Tuning a nanobody against a tyrocidine synthase carrier domain

The target is the carrier domain of tyrocidine synthase 2 from Brevibacillus parabrevis: APTTELEQKLVAIWEQILGVSPIGIQDHFFTLGGHSLKAIQLISRIQKECQADVPLRVLFEQPTIQALAAYVEGGE

The starting binder is a nanobody of 120 residues: QGQLVESGGGLVQPGGSLRLSCADAGDGFSKYAMAWYRQAPGKERELVARIDSEGRTAYADFVKGRFTISRDNAKSTLYLQMNSLKPEDTAMYYCAREVFLTPGIPEIYWGQGTRVTVSA

Folding the sequences together gives this model.
Amino acid sequence: APTTELEQKLVAIWEQILGVSPIGIQDHFFTLGGHSLKAIQLISRIQKECQADVPLRVLFEQPTIQALAAYVEGGE
Amino acid sequence: QGQLVESGGGLVQPGGSLRLSCADAGDGFSKYAMAWYRQAPGKERELVARIDSEGRTAYADFVKGRFTISRDNAKSTLYLQMNSLKPEDTAMYYCAREVFLTPGIPEIYWGQGTRVTVSA
């Protein structure tokens, strides 16, 4: 279950882009119907809604909400 | 590495039900997350439902409440119970096995598909 405000935002973004629920913070983007186009959309939504630049490579290497949240929080 | 063989598709009237099966001839069925995908003509393949090795499930918004994914590890078989079928459910339905050989994008092994047609 999401435990931070950022994780909660990311769950909402993922559910909107993927059209799948429920999504857990350790679920894998690409096993929930994600693909390259949706990955690009996800990165764009994170920049817009969370004010964070996440390289596409990070998503492909660590494709979970938990990992993305840690990257965004730790990037400062 | 085994083959995935789907069955149970067919022609059904709106409101009807079908139960799809996917037999996994490979070793270690119980260790893998499994999923059903579908592809209608002219559309991209899309996730319908997923069930992980611990039995946790996720469903696409368009089918939530009408379909139920389940697995029988003793028989190495994945199921999709499809109720209240609608014409928009018409598609080829594919069984998928997810394999993580390295961190990152999993390899997804696909069956040949079983056709579901919902027509008045």

The site combines helical target residues, including F30, T31, L32, F60 and E61, with loop residues G19 to P22, H28, G33 and P63. At the start, binder Y59 and D61 form backbone-to-backbone hydrogen bonds with target S21 and G19, while framework L47 rests on target V20 and L32. Binder R50, E98, F100 and P106 gather around target T31, and the third binding loop, CDR3, also reaches target H28, F30 and F60.

Every structure and binding outcome here comes from computation, and none from experiment. Residues are numbered sequentially along each chain, not by an antibody scheme. Each step makes one or more replacements in the parent, the best design up to that point.

1. What happens when P106H puts a histidine into CDR3? Result: predicted binding is about level, and the parent stays. Binder P106 lies against target H28 and T31, whereas the histidine meets target F30 and P63 and hydrogen bonds to the backbone of F60. Elsewhere, binder A33 gains contact with target T31, and binder Y37 and L47 with target G33. In exchange, binder R50 loses its hydrogen bond to target T31, and binder I105 leaves target F30 and F60. The gains and losses appear to cancel.

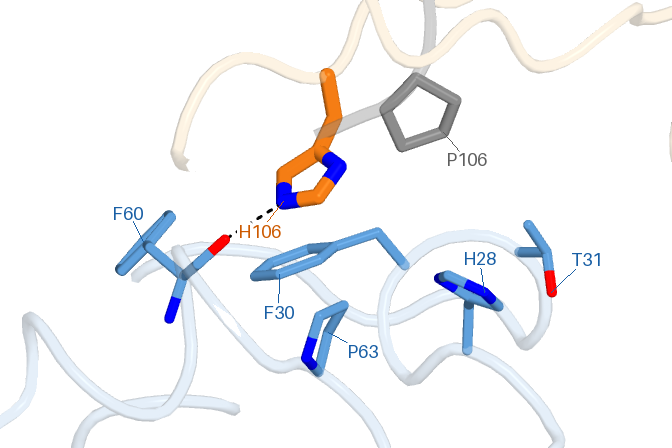
P106H beside target H28, F30, T31, F60 and P63, with the old side chain in gray, the new one in orange and target residues in blue. The close-ups each come from a single predicted structure, whose polar contacts are dashed; the description keeps to bonds found in a majority of the models.

2. How does a small polar residue fare at the same position, with P106T? Result: the replacement is expected to hurt and is dropped. Proline's contacts with target H28 and T31 have no reliable counterpart to inspect, because the model cannot place this variant with confidence. One possibility is that threonine brings a hydroxyl into a packed spot while lacking histidine's reach to a hydrogen-bonding partner.

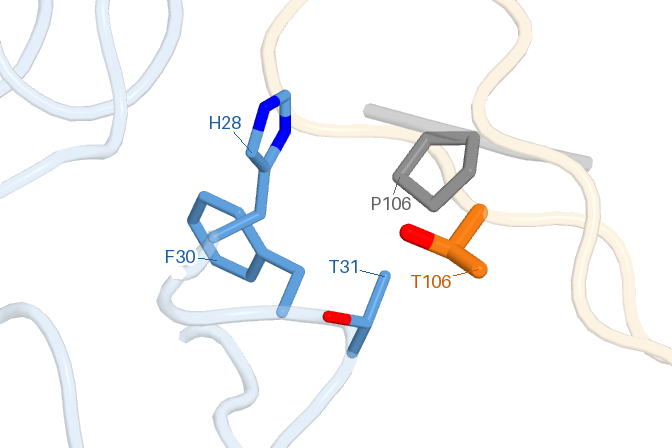
P106T with target H28, F30 and T31.

3. What comes of R50Y/A58Y/G104N, which places two tyrosines in CDR2 and an asparagine in CDR3? Result: a predicted loss, so the parent is kept. In the parent, R50 presses against target T31 and hydrogen bonds to it, A58 grazes target V20, S21, P22 and L32, and the G104 backbone bonds to target H28. The variant's placement is uncertain. Removing the arginine or crowding either small position could be responsible, but this step cannot separate them.

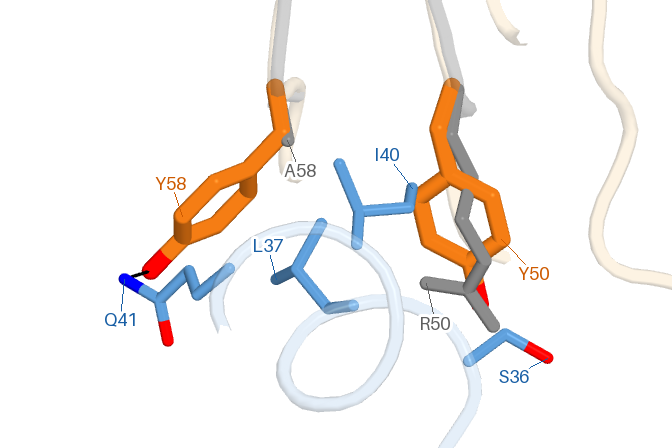
R50Y and A58Y with target S36, L37, I40 and Q41, the old binder overlaid on the new pose.

4. Does G28N/G104A/I105L, spanning CDR1 and CDR3, shift the balance? Result: by the model, the variant is about as likely to bind as the parent, and it is not adopted. Binder position 28 has no lasting target contact with either residue. A104 only brushes target H28, E61 and P63, without glycine's backbone bond to H28, and L105 lacks isoleucine's packing against target F30 and F60. Binder R50 also lets go of target T31. New contacts may compensate: binder Y37 hydrogen bonds to the target T31 backbone, and binder E44 bonds to and rests against target H35.

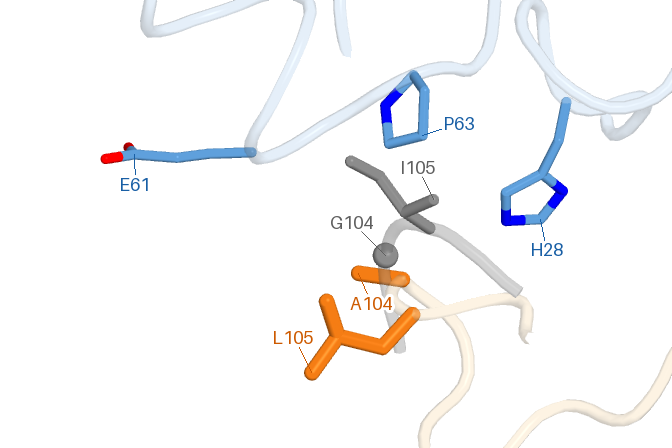
G104A and I105L with target H28, E61 and P63, the old binder overlaid on the new pose.

5. What if I108M trades a branched CDR3 side chain for a flexible one? Result: there is no clear predicted change, and the parent stands. Binder I108 only skims target F30, and methionine finds no consistent partner, so there seems to be little at stake in this exchange.

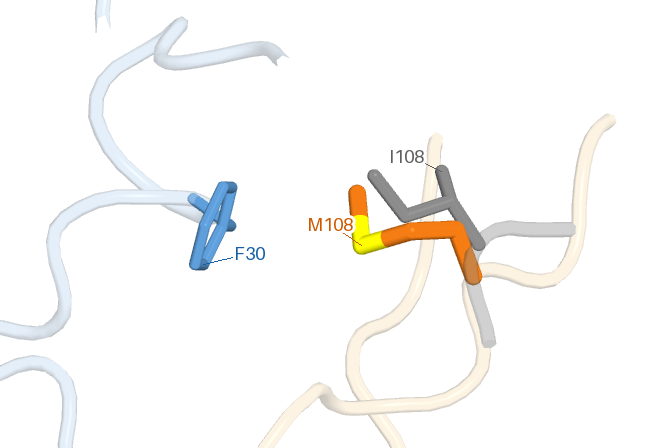
I108M with target F30.

6. How does valine compare with proline in CDR3, in P106V? Result: it is predicted to stabilize the complex, and this variant becomes the parent. V106 keeps the contact with target T31 but not with H28, which gains a hydrogen bond from the backbone of binder P103. Binder I105 no longer packs against target F30 and F60. Valine is nearly the shape of threonine, with a methyl in place of the hydroxyl, so their opposite outcomes suggest that a side chain of this size does better here when nonpolar. Removing the proline ring may also let the loop settle differently.

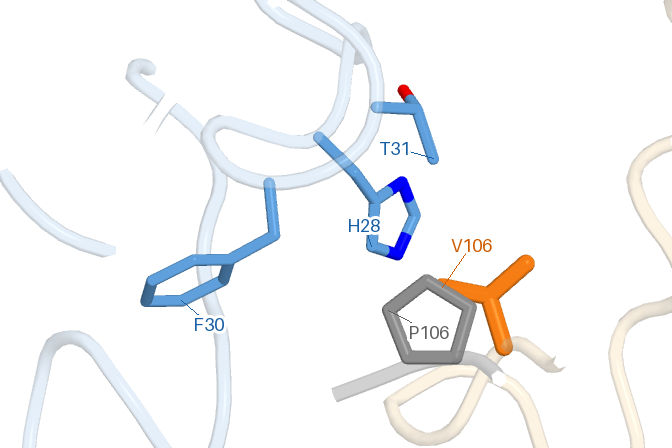
P106V with target H28, F30 and T31.

7. What follows from R56K/A58Y/F100Q, across CDR2 and CDR3? Result: a large predicted loss, and the replacements are discarded. In the parent, R56 makes a salt bridge with target D27, A58 lies at the edge of target V20, S21 and P22, and F100 leans on target H28. The variant has no dependable modelled arrangement. Lysine keeps the charge but alters its geometry, tyrosine adds bulk, and glutamine removes an aromatic face, so any of them could contribute.

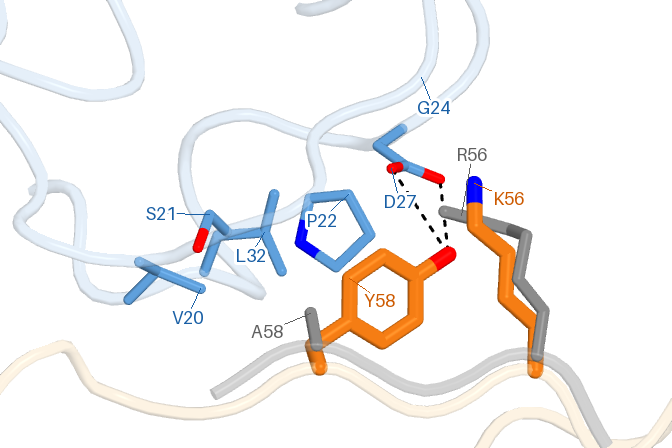
A58Y and R56K with target V20, S21, P22, G24, D27 and L32.

8. What does A58H do as a lone replacement in CDR2? Result: the binder is much less likely to bind, by the model, and alanine stays. A58 makes only glancing contact with target V20, S21 and P22, and the histidine variant cannot be positioned reliably. Since neighbouring binder Y59 pairs its backbone with target S21, a ring at 58 may push the two chains apart. That reading also fits both losing combinations containing A58Y.

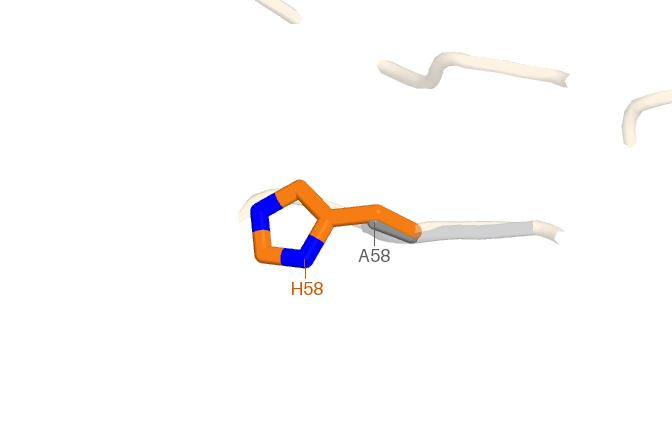
A58H, with the old binder overlaid on the new pose and no target residue near enough to draw.

9. Where does S53T/G104A/I108F, slightly enlarging residues in CDR2 and CDR3, take the design? Result: a large predicted gain, and all three replacements enter the parent. Binder G104 by now only brushes target H28, F60, E61 and P63, whereas A104 makes a backbone hydrogen bond to H28 and nestles against E61 and P63. Binder F108 lightly reaches target F30 and T31, where isoleucine has no regular contact, and position 53 stays off the interface. The alanine shows the clearest structural change, but it cannot take sole credit: it is not tested alone, and it is also part of the neutral combination in step 4.

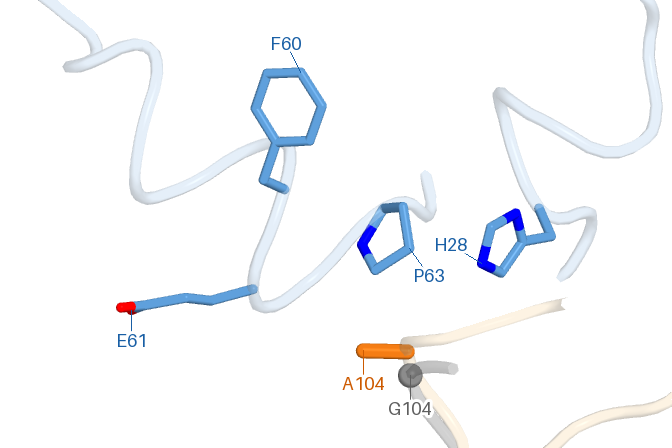
G104A with target H28, F60, E61 and P63.

10. How does this parent respond to G28N/I105L/F108M in CDR1 and CDR3? Result: the combination is predicted to destabilize the complex greatly and is set aside. Binder position 28 still has no steady partner. The light touches of binder I105 on target H28, and of binder F108 on target F30 and T31, disappear. Unchanged binder residues suffer too: R50 loses its hydrogen bond to target T31, F100 its packing on T31, and A104 its packing on target E61. The F108 ring may help support the loop, although the other replacements could share the blame.

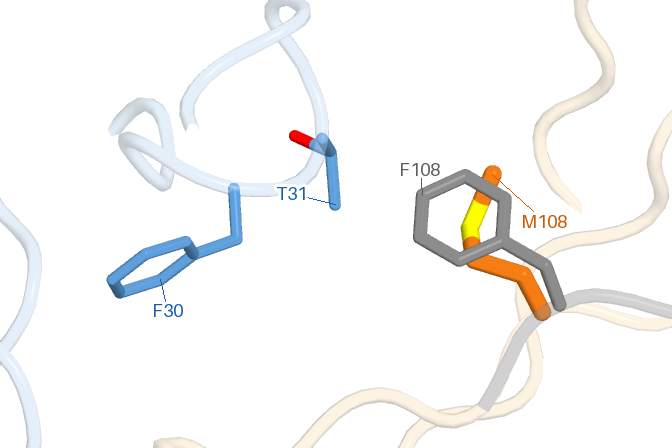
F108M with target F30 and T31.

11. What is the effect of removing a methyl group from binder CDR1 with A33G? Result: it is expected to help, and the glycine is carried forward. Neither residue holds a contact with the target, but binder V106 now lies against target H28 and F30 as well as T31. The benefit is probably indirect, with extra room or flexibility letting CDR3 sit more closely.

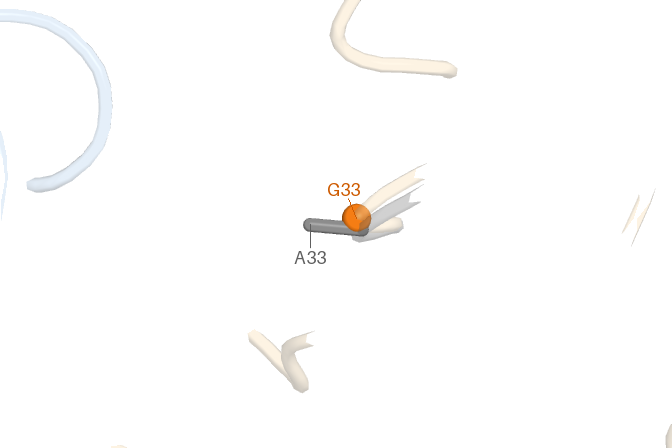
Binder A33G, with no target residue near enough to draw.

12. What about exchanging a hydroxyl for a methyl in CDR2, with T57V? Result: modelled binding is essentially unchanged, so threonine remains. Both side chains merely graze target P22. The same chemical difference matters at binder position 106, presumably because that position is more closely packed against the target.

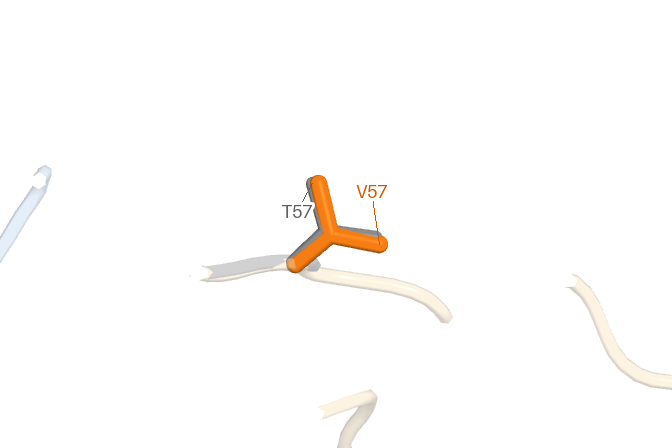
T57V, with no target residue within drawing range.

13. How do histidines in CDR2 and CDR3 perform, in R50H/E98H/F100H? Result: they are expected to hurt badly, and none is kept. In the parent, all three original residues touch target T31, with R50 also against target L32 and F100 against target H28. The model finds no trustworthy placement for the variant. Changing shape and charge together probably dismantles the cluster around T31, though the share of each replacement is unknown.

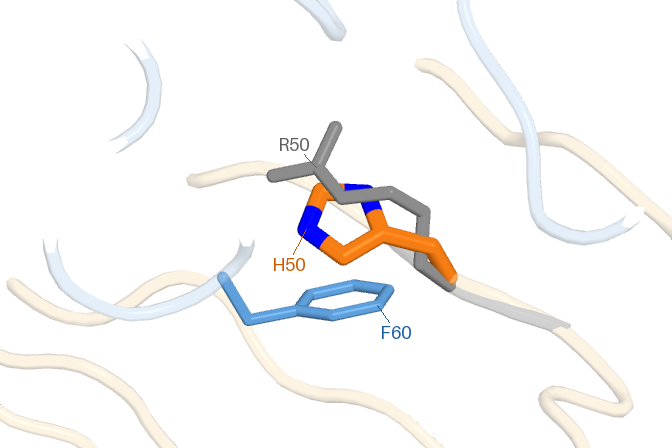
R50H with target F60, the old binder overlaid on the new pose.

14. What does a larger, branched side chain bring to CDR3 in A104T? Result: a predicted loss, leaving alanine in place. Threonine preserves the backbone hydrogen bond to target H28 and the packing against target E61 and P63, but binder V106 loses touch with target F30. The added bulk may nudge the loop out of its preferred fit.

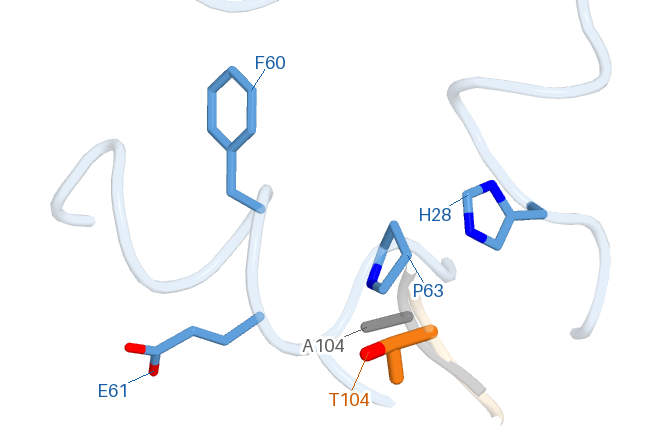
A104T with target H28, F60, E61 and P63.

15. What happens when I105L alone moves a side-chain branch in CDR3? Result: the variant is about equally likely to bind, by the model, and the parent is retained. Either isomer just reaches target H28. Binder V106 again loses target F30, this time with no evident cost, so that lost contact alone does not explain step 14.

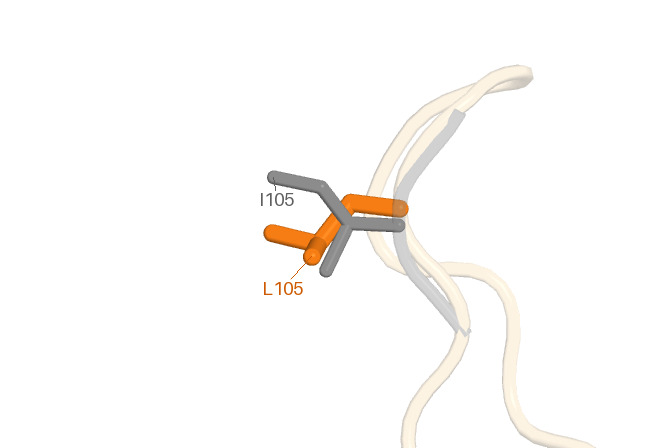
I105L, with no target residue close enough to show.

The best design overall is the parent from step 11, which carries A33G/S53T/G104A/P106V/I108F. Its interface is modelled with confidence, and it shows a large predicted gain over the start.

Its sequence is: QGQLVESGGGLVQPGGSLRLSCADAGDGFSKYGMAWYRQAPGKERELVARIDTEGRTAYADFVKGRFTISRDNAKSTLYLQMNSLKPEDTAMYYCAREVFLTPAIVEFYWGQGTRVTVSA

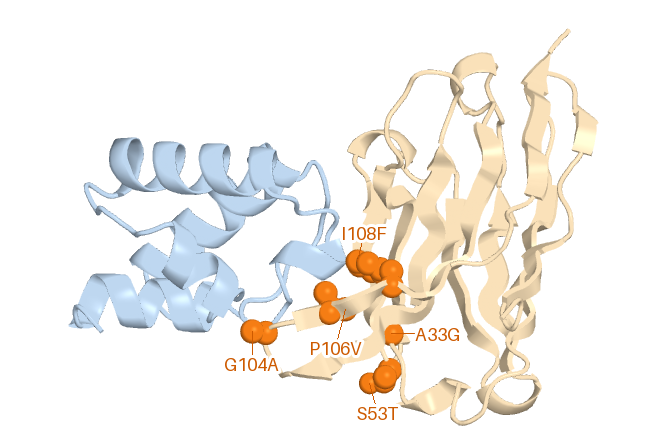
The whole final complex, with the target in pale blue, the binder in pale orange and side chains that differ from the start as orange spheres.

The predictions favor a binder that surrounds target T31 and covers nearby H28 and F30. Binder R50, E98, F100 and V106 do this with long charged side chains, an aromatic ring and a compact nonpolar group. A second anchor comes from the backbones of binder Y59 and D61, bonded to target S21 and G19, with hydrophobic binder L47 against target V20, L32 and G33.

Around this core, the model prefers valine at binder 106, glycine at binder 33 and a small alanine at 104, whose backbone bonds to target H28 while it packs against target E61 and P63. Phenylalanine at 108 and threonine at 53 belong to the favored combination, though neither is tested alone. Conservative replacements at binder 57 and 105 make little difference. The predictions argue against bulky rings at binder 58, threonine at 104 or 106, and turning the R50, E98 and F100 cluster into histidines.